Designing a nanobody against bacterial Hsp20

A loop glutamate marked one side of the site on the target, the bacterial heat shock protein Hsp20, with an arginine and an open strand edge nearby. All structures and outcomes here were computed, so experiments might show different effects on binding.

Target sequence: MYLSRVMQILINSENGIYQKNIWQPSADIYRIEQGWLVKLDLAGVRSEDIHLSVRGQHLIIQGLRRDWIVETGQQYYSMEIAYNRFKRVIELPTHLEHARITTEYRDGMLLIWLKTAPKGGL

Starting nanobody sequence: QVQLQESGGGLVQAGGSLRLSCATSTHLSDLLSVAWFRQAPGKEREFVAVLGFSSDSADYANSVKNRFTISRDNAKNTVYLQMNSLKPEDTAVYYCAAEEKSISLADLLKGDNWGQGTQVTVSS

Modelled complex:
């Protein structure tokens, strides 16, 4: 049985539409004077569906992008947008436990400031 | 979102001591850190001290280093700021703030929820 490519296609197709895909949002990371700025593309994600966690040097952004187009009897022609669960883990070169975290969320772009303040604090 | 309550302020002579308390609504193990800030009349709020709970490490503003000590009591869900050798320049309203280990963006977007704080007045 020569199905290595077919098996990979079957696994991917079951993950895409049926809730199993975990997409990773694109991110830019900036060094700033008092720490770090992380910018993520989360277009179409509601703020209540986004969760942030910090562990050591890791900033974890996870949640759900809902496809609000429900059953309409339509047939798929071309499907490229990732939906359902997402997770992005960003490792920074410093421990984050003293960082002060502030955010801005606008037009589907999430900005996360992680500031450690030059006076030994935030 | 965690709730915090400051207490322990008061009037004290220069050179004296006070201990401030920051009681939290959650176990301290759910928090990344707790920090103290202060605001004197007509000035911006400034950082005083921070305690990180993973490493139990503290950091201080230069103006209070070696005079102030931040500590915690896990059983009481309370963080303390021990203030020694107080100066008139330390007169301010003191506020505590926490960073949670895990939080929804919706809660973060509500911004900082500063309480009334606790007044510290140092007379000469």
């Amino acid at each position: 049985m020569y199905l290595s490519r077919v098996m990979q296609i079957l696994i991917n197709s079951e993950n895409g539409i049926y809730q199993k895909n975990i997409w990773q949002p694109s991110a830019d990371i900036y060094r700033i004077e008092q720490g770090w700025l992380v910018k993520l593309d989360l277009a179409g994600v509601r703020s209540e569906d986004i969760h942030l966690s910090v562990r050591g040097q890791h900033l974890i952004i996870q949640g759900l992008r809902r496809d609000w187009i429900v059953e309409t009897g339509q047939q798929y022609y071309s499907m490229e947008i990732a939906y359902n669960r997402f997770k992005r883990v960003i490792e920074l070169p410093t421990h984050l436990e003293h960082a002060r975290i502030t955010t801005e969320y606008r037009d589907g772009m999430l900005l996360i400031w992680l500031k450690t303040a030059p006076k030994g604090g935030l | 979102q965690v709730q915090l309550q400051e207490s322990g302020g008061g009037l004290v002579q220069a050179g004296g001591s006070l201990r401030l308390s920051c009681a939290t609504s959650t176990h301290l193990s759910d928090l990344l850190s707790v920090a103290w800030f202060r605001q004197a009349p007509g000035k911006e709020r400034e950082f005083v001290a921070v305690l990180g709970f993973s490493s139990d490490s503290a950091d201080y503003a230069n103006s209070v280093k070696n005079r102030f000590t931040i500590s915690r009591d896990n059983a009481k869900n309370t963080v303390y700021l021990q203030m020694n050798s107080l100066k008139p320049e330390d007169t301010a309203v003191y506020y505590c703030a926490a960073e949670e280990k895990s939080i929804s963006l919706a809660d973060l977007l509500k911004g900082d929820n500063w309480g009334q704080g606790t007044q510290v007045t140092v007379s000469s």

Residues are numbered sequentially along each chain, not by an antibody scheme. The binder's CDR1 and CDR2 loops met that glutamate, target Glu97, while CDR3 paired backbones with the strand from target Ile50 to Val54 and formed salt bridges with target Arg100. Each variant was built on the parent, the best design so far, and its changes were kept only if it was predicted to do better.

Phe53Tyr + Glu99Leu was likely a large setback. Binder Phe53 had only grazed target Glu97, but binder Glu99 had formed a salt bridge with target Arg100 and a hydrogen bond to the Ile101 backbone. Leucine's side chain can make neither, a possible reason why no reliable binding arrangement emerged.

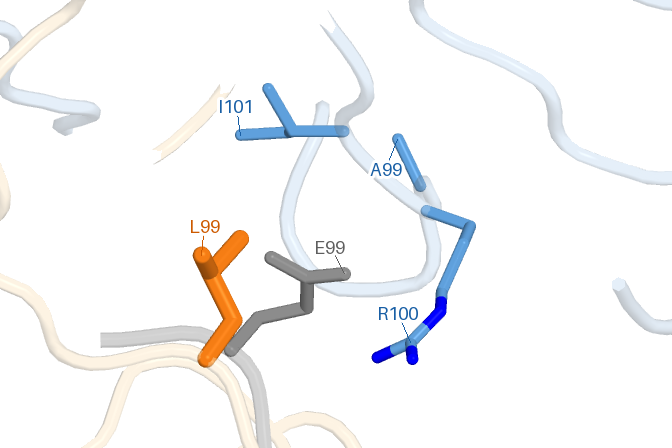
Glu99Leu on the parent's pose near target Arg100 and Ile101, with the old side chain gray, the new orange and target residues blue. Only one of the repeated predictions is pictured each time, with dashes for its possible hydrogen bonds; only those that persist from model to model count as bonds in the text.

The model suggested that Leu108Phe + Asp112Trp severely hindered recognition of the target. Binder Leu108 had brushed target Leu52, Ile101 and Thr103, and binder Asp112 had paired with target Arg100. The aromatics removed that charge and may have crowded CDR3, but the complex was too uncertain to tell.

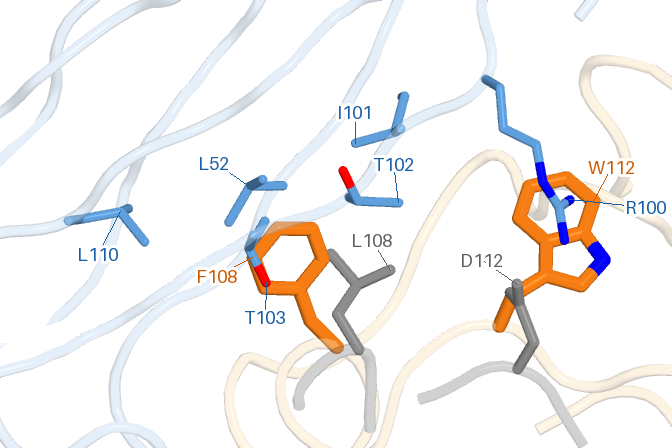
Leu108Phe + Asp112Trp on the parent's pose near target Leu52, Arg100 and Thr103.

Val50His + Ser102Tyr was predicted to make the binder far less potent than the parent. Binder Val50 had rested against target His98, and binder Ser102 had hydrogen-bonded to target His51 and Ser53. The larger rings may not have fitted, and the binder found no convincing position.

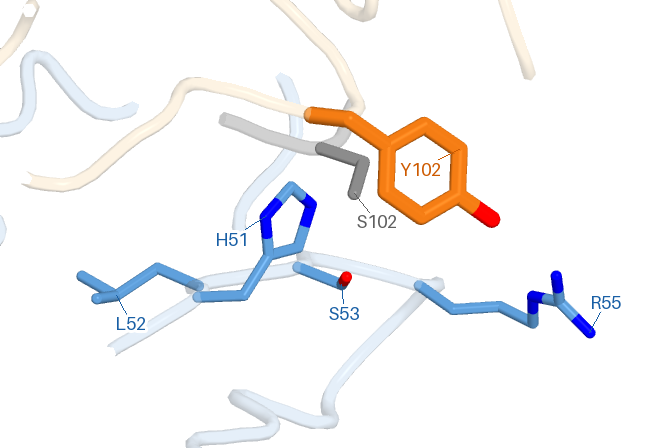
Ser102Tyr on the parent's pose near target His51 and Ser53.

Once Glu99Lys + Ser104Asp was introduced, the modelled interaction weakened sharply. Lysine swapped the acid facing target Arg100 for a like charge, while binder Ser104 had only skimmed target Ile50 and His51. Repulsion was plausible, though no dependable structure showed it.

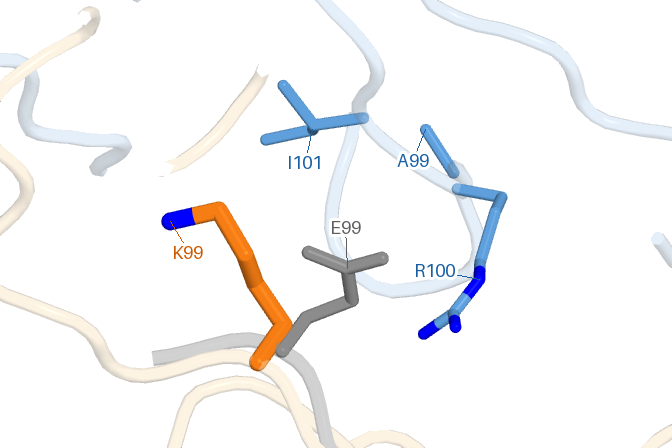
Glu99Lys on the parent's pose near target Arg100 and Ile101.

Leu32Phe + Ser102Thr was likely a major step back. Binder Leu32, in CDR1, had nestled against target Val54 and Glu97. Threonine kept a hydroxyl at binder position 102, which cast some suspicion on the bulkier phenylalanine, but the placement was too doubtful to separate them.

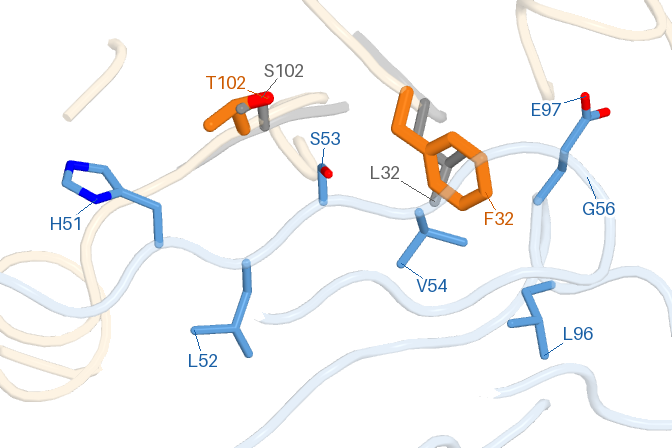
Leu32Phe + Ser102Thr near target His51, Ser53, Val54 and Glu97.

The model suggested that Leu32Phe + Leu105Thr greatly impaired recognition. Binder Leu105 had lain among target Ser47, Ile50, Thr103, Tyr105 and Leu110, a partly hydrophobic patch that a shorter, polar threonine would probably fill poorly. No trustworthy complex formed, although Leu32Phe might again have been responsible.

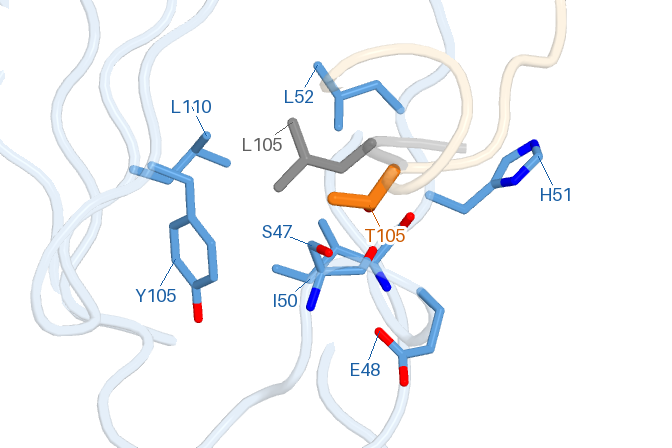
Leu105Thr on the parent's pose near target Ile50, Tyr105 and Leu110.

Ser54Arg + Asp59Trp was expected to leave the binder much less potent. In CDR2, binder Ser54 had made a backbone hydrogen bond to target Glu97, and binder Asp59 had lain against target Gly120. Both replacements added bulk where the chains ran close, perhaps explaining why the model could not settle on a pose.

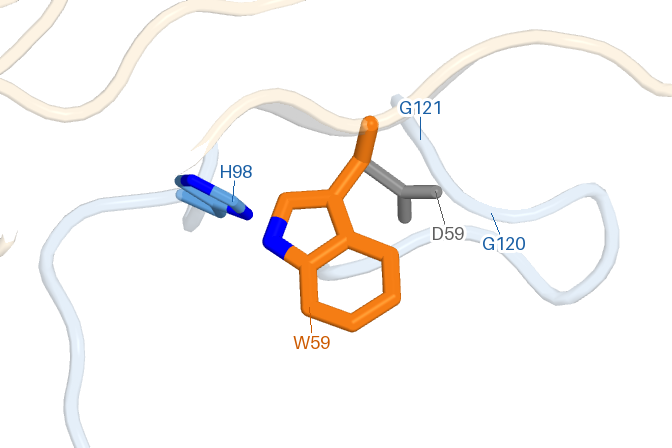
Asp59Trp on the parent's pose near target His98 and Gly120.

With Ser102Leu + Ile103Leu, the predicted interaction weakened and the binder docked differently. Binder position 102 lost its hydrogen bonds to target His51 and Ser53 and found no stable partner. Binder position 103 traded backbone pairing with target Leu52 for a backbone hydrogen bond to Arg66. Leaving the strand edge probably cost more than this returned.

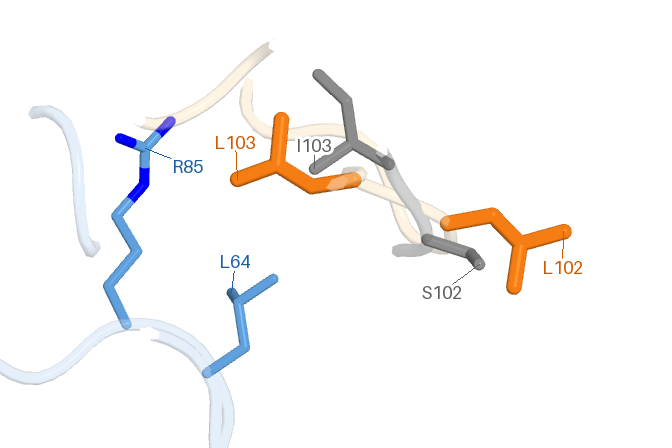
Ser102Leu + Ile103Leu near target Leu64 and Arg85, with the parent laid onto the new pose.

Ser57Asp + Asp112Ile was likely a serious setback. Binder Ser57 had hydrogen-bonded to target Glu97 and His98, so aspartate would have set one acid beside another. Isoleucine also gave up the salt bridge to target Arg100. The binder could no longer be placed with confidence.

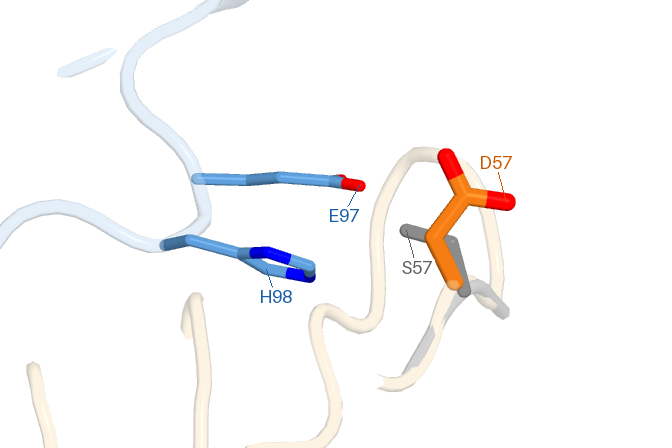
Ser57Asp on the parent's pose near target Glu97 and His98.

The model suggested that Ser54Asp + Leu108Glu badly hindered recognition, and it offered no firm structure. Binder position 54 lay beside the acidic target Glu97, and binder position 108 near the nonpolar target Leu52 and Ile101. A negative charge may have been unwelcome in either spot.

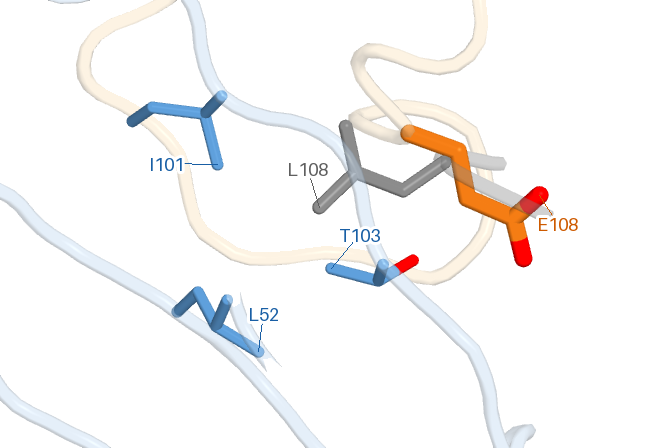
Leu108Glu on the parent's pose near target Leu52, Ile101 and Thr103.

Leu32Pro + Gly52Leu was predicted to render the binder far less potent. Proline removed the leucine that met target Val54 and Glu97, while binder Gly52, lightly touching target Glu97 and His98, gained a side chain. Either could have distorted its loop, and the docking became uncertain.

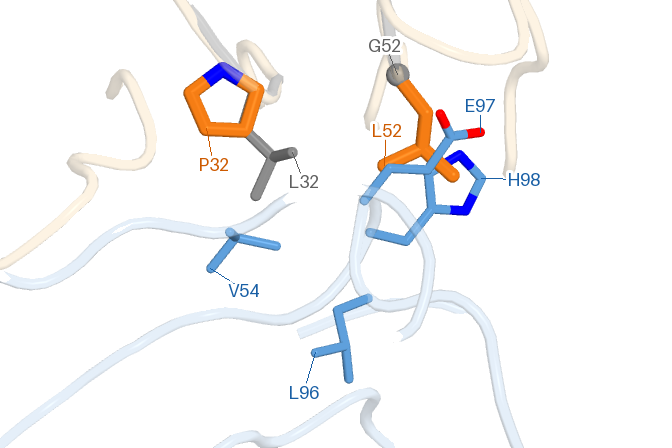
Leu32Pro + Gly52Leu on the parent's pose near target Val54, Glu97 and His98.

Once Ala97Asp + Leu108Tyr was introduced, the computed interaction weakened. Binder Asp97 formed a salt bridge with target Arg100, which alanine had only grazed. Binder Tyr108 went beyond leucine's light touch, lying against target Ile101, Thr102 and Thr103 and hydrogen-bonding to the Ile101 backbone. However, binder Glu99 stopped packing against target Arg100 and Ile101, so the new contacts may have disturbed useful old ones.

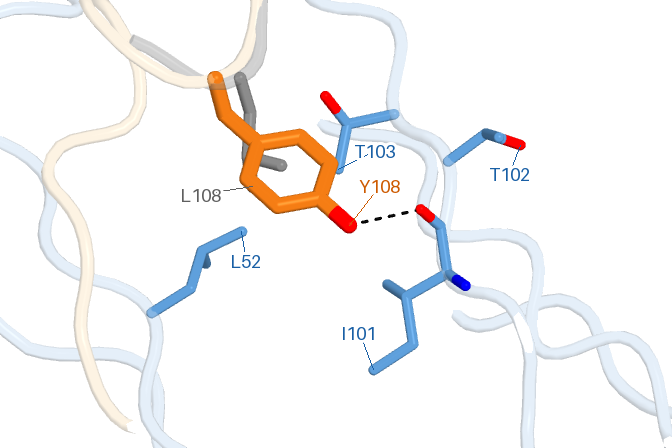
Leu108Tyr near target Ile101, Thr102 and Thr103.

Ser102Val + Asp112Arg was likely an improvement, and this variant became the parent. Binder Val102 leaned on target Ser53 in place of serine's hydrogen bonds, and branched valine generally suits a strand. Binder Ala106 gained a backbone bond with target Ser47. Yet binder Arg112 replaced a salt bridge with a like charge near target Arg100, and binder Glu99 lost its packing on target Ile101. The contacts did not fully explain the gain.

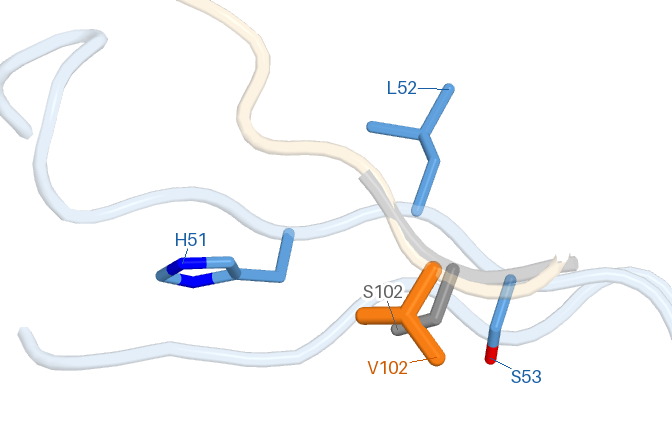
Ser102Val near target His51, Leu52 and Ser53.

The model suggested that Phe53Leu + Val102Asp enhanced recognition, so both changes passed into a new parent. Binder Asp102 exchanged valine's packing for a hydrogen bond to target Ser53 and a salt bridge with Arg55, a natural match for a short acid. Binder Leu53 made a backbone hydrogen bond to target Glu97, while binder Ser33 lost its bond to that residue. Binder Asp59 and Asn62 also engaged target Lys119. Neither change could be credited alone.

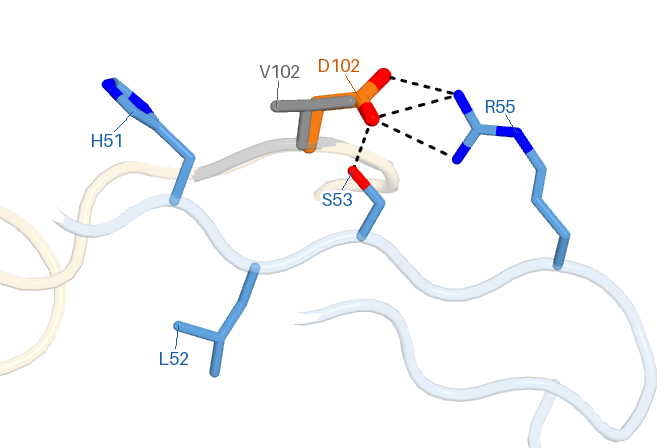
Val102Asp near target Ser53 and Arg55.

Glu99Ser + Ile103Ser was expected to make the binder much less potent than this parent. Binder Ser99 only brushed target Ala99, losing glutamate's packing on target Arg100 and Ile101 and its hydrogen bond to the latter. Binder Ser103 kept the backbone pairing with target Leu52. Glutamate's reach therefore seemed important, though isoleucine may also have supported the shape of CDR3.

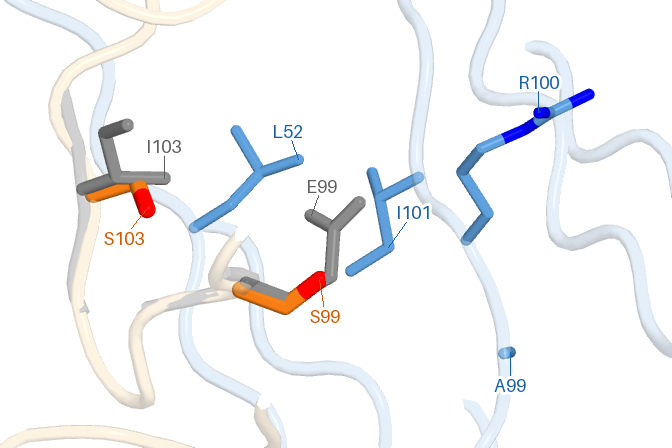
Glu99Ser + Ile103Ser near target Leu52, Ala99, Arg100 and Ile101.

With Leu53Pro + Lys101Arg, the modelled interaction weakened greatly. Binder positions 53, 54 and 55 all lost their backbone hydrogen bonds to target Glu97, perhaps because proline lacks an amide hydrogen and constrains the loop. Binder Arg101 still paired with target Val54, but pressed a positive charge against target Arg55, where lysine had made a backbone hydrogen bond.

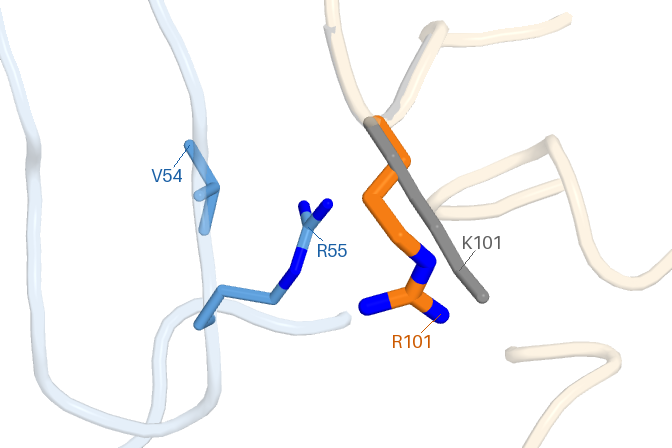
Lys101Arg near target Val54 and Arg55.

Leu32Tyr + Ser57Lys was likely a large setback. The binder shifted to another pose, with its Tyr32 on target Asn84 instead of Val54 and Glu97. Binder Lys57 lost serine's hydrogen bonds to target His98 and made no lasting contact. The original site may have lacked room for these longer side chains.

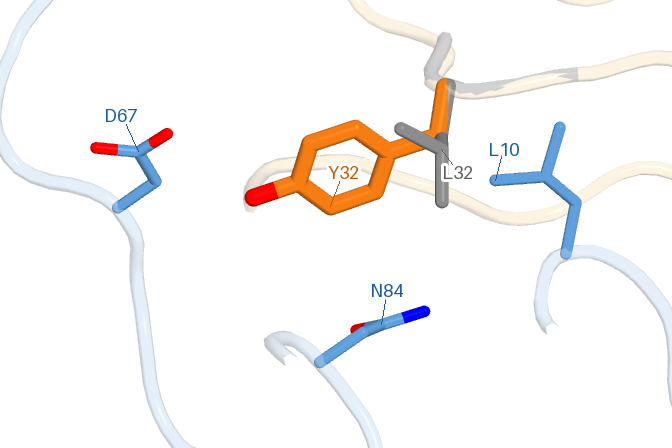
Leu32Tyr near target Leu10, Asp67 and Asn84, with the parent laid onto the new pose.

The model suggested that Leu108Gln + Arg112Tyr strongly hindered recognition. Glutamine made polar the side chain resting on target Thr103, and tyrosine removed the like charge near target Arg100. Any electrostatic relief was apparently not enough, and no credible complex emerged to show why.

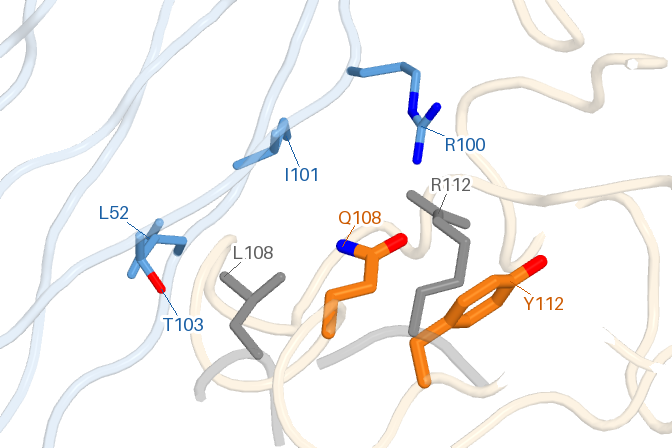
Leu108Gln + Arg112Tyr on the parent's pose near target Arg100 and Thr103.

The best design overall carried Phe53Leu + Ser102Asp + Asp112Arg. It had a confidently modelled interface and was predicted to bind far better than the start.

Final nanobody sequence: QVQLQESGGGLVQAGGSLRLSCATSTHLSDLLSVAWFRQAPGKEREFVAVLGLSSDSADYANSVKNRFTISRDNAKNTVYLQMNSLKPEDTAVYYCAAEEKDISLADLLKGRNWGQGTQVTVSS

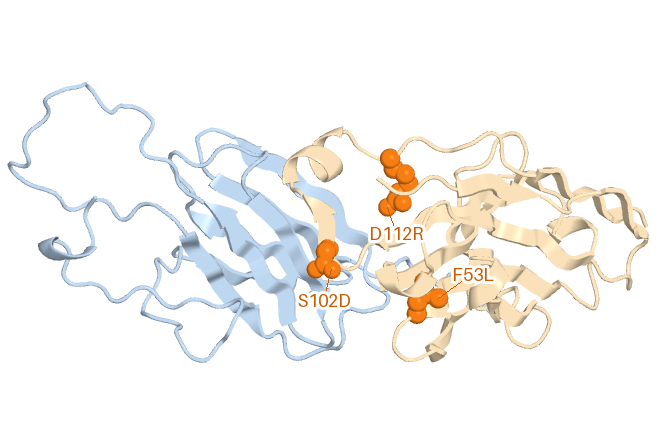
The final complex, target pale blue and binder pale orange, with side chains that differ from the start as orange spheres.

Because changes always came in pairs, the preferences at single positions remained inferences. The predictions favored a CDR3 that kept its backbone paired with target Ile50, Leu52 and Val54. On the binder, they favored a short acid at 102 facing target Ser53 and Arg55, glutamate at 99 reaching target Arg100 and Ile101, and leucines at 105 and 108 covering the surface around target Thr103. Around target Glu97 and His98, they favored binder leucines at 32 and 53 and small serines at 54, 55 and 57, with binder Asp59 and Asn62 holding target Lys119.

The predictions argued against aromatics at binder position 32, proline at 32 or 53, charged side chains at 54 or 57, and replacing Glu99 or Leu108. Salt bridges to target Arg100 were not a requirement, since the best design had none and carried an arginine nearby.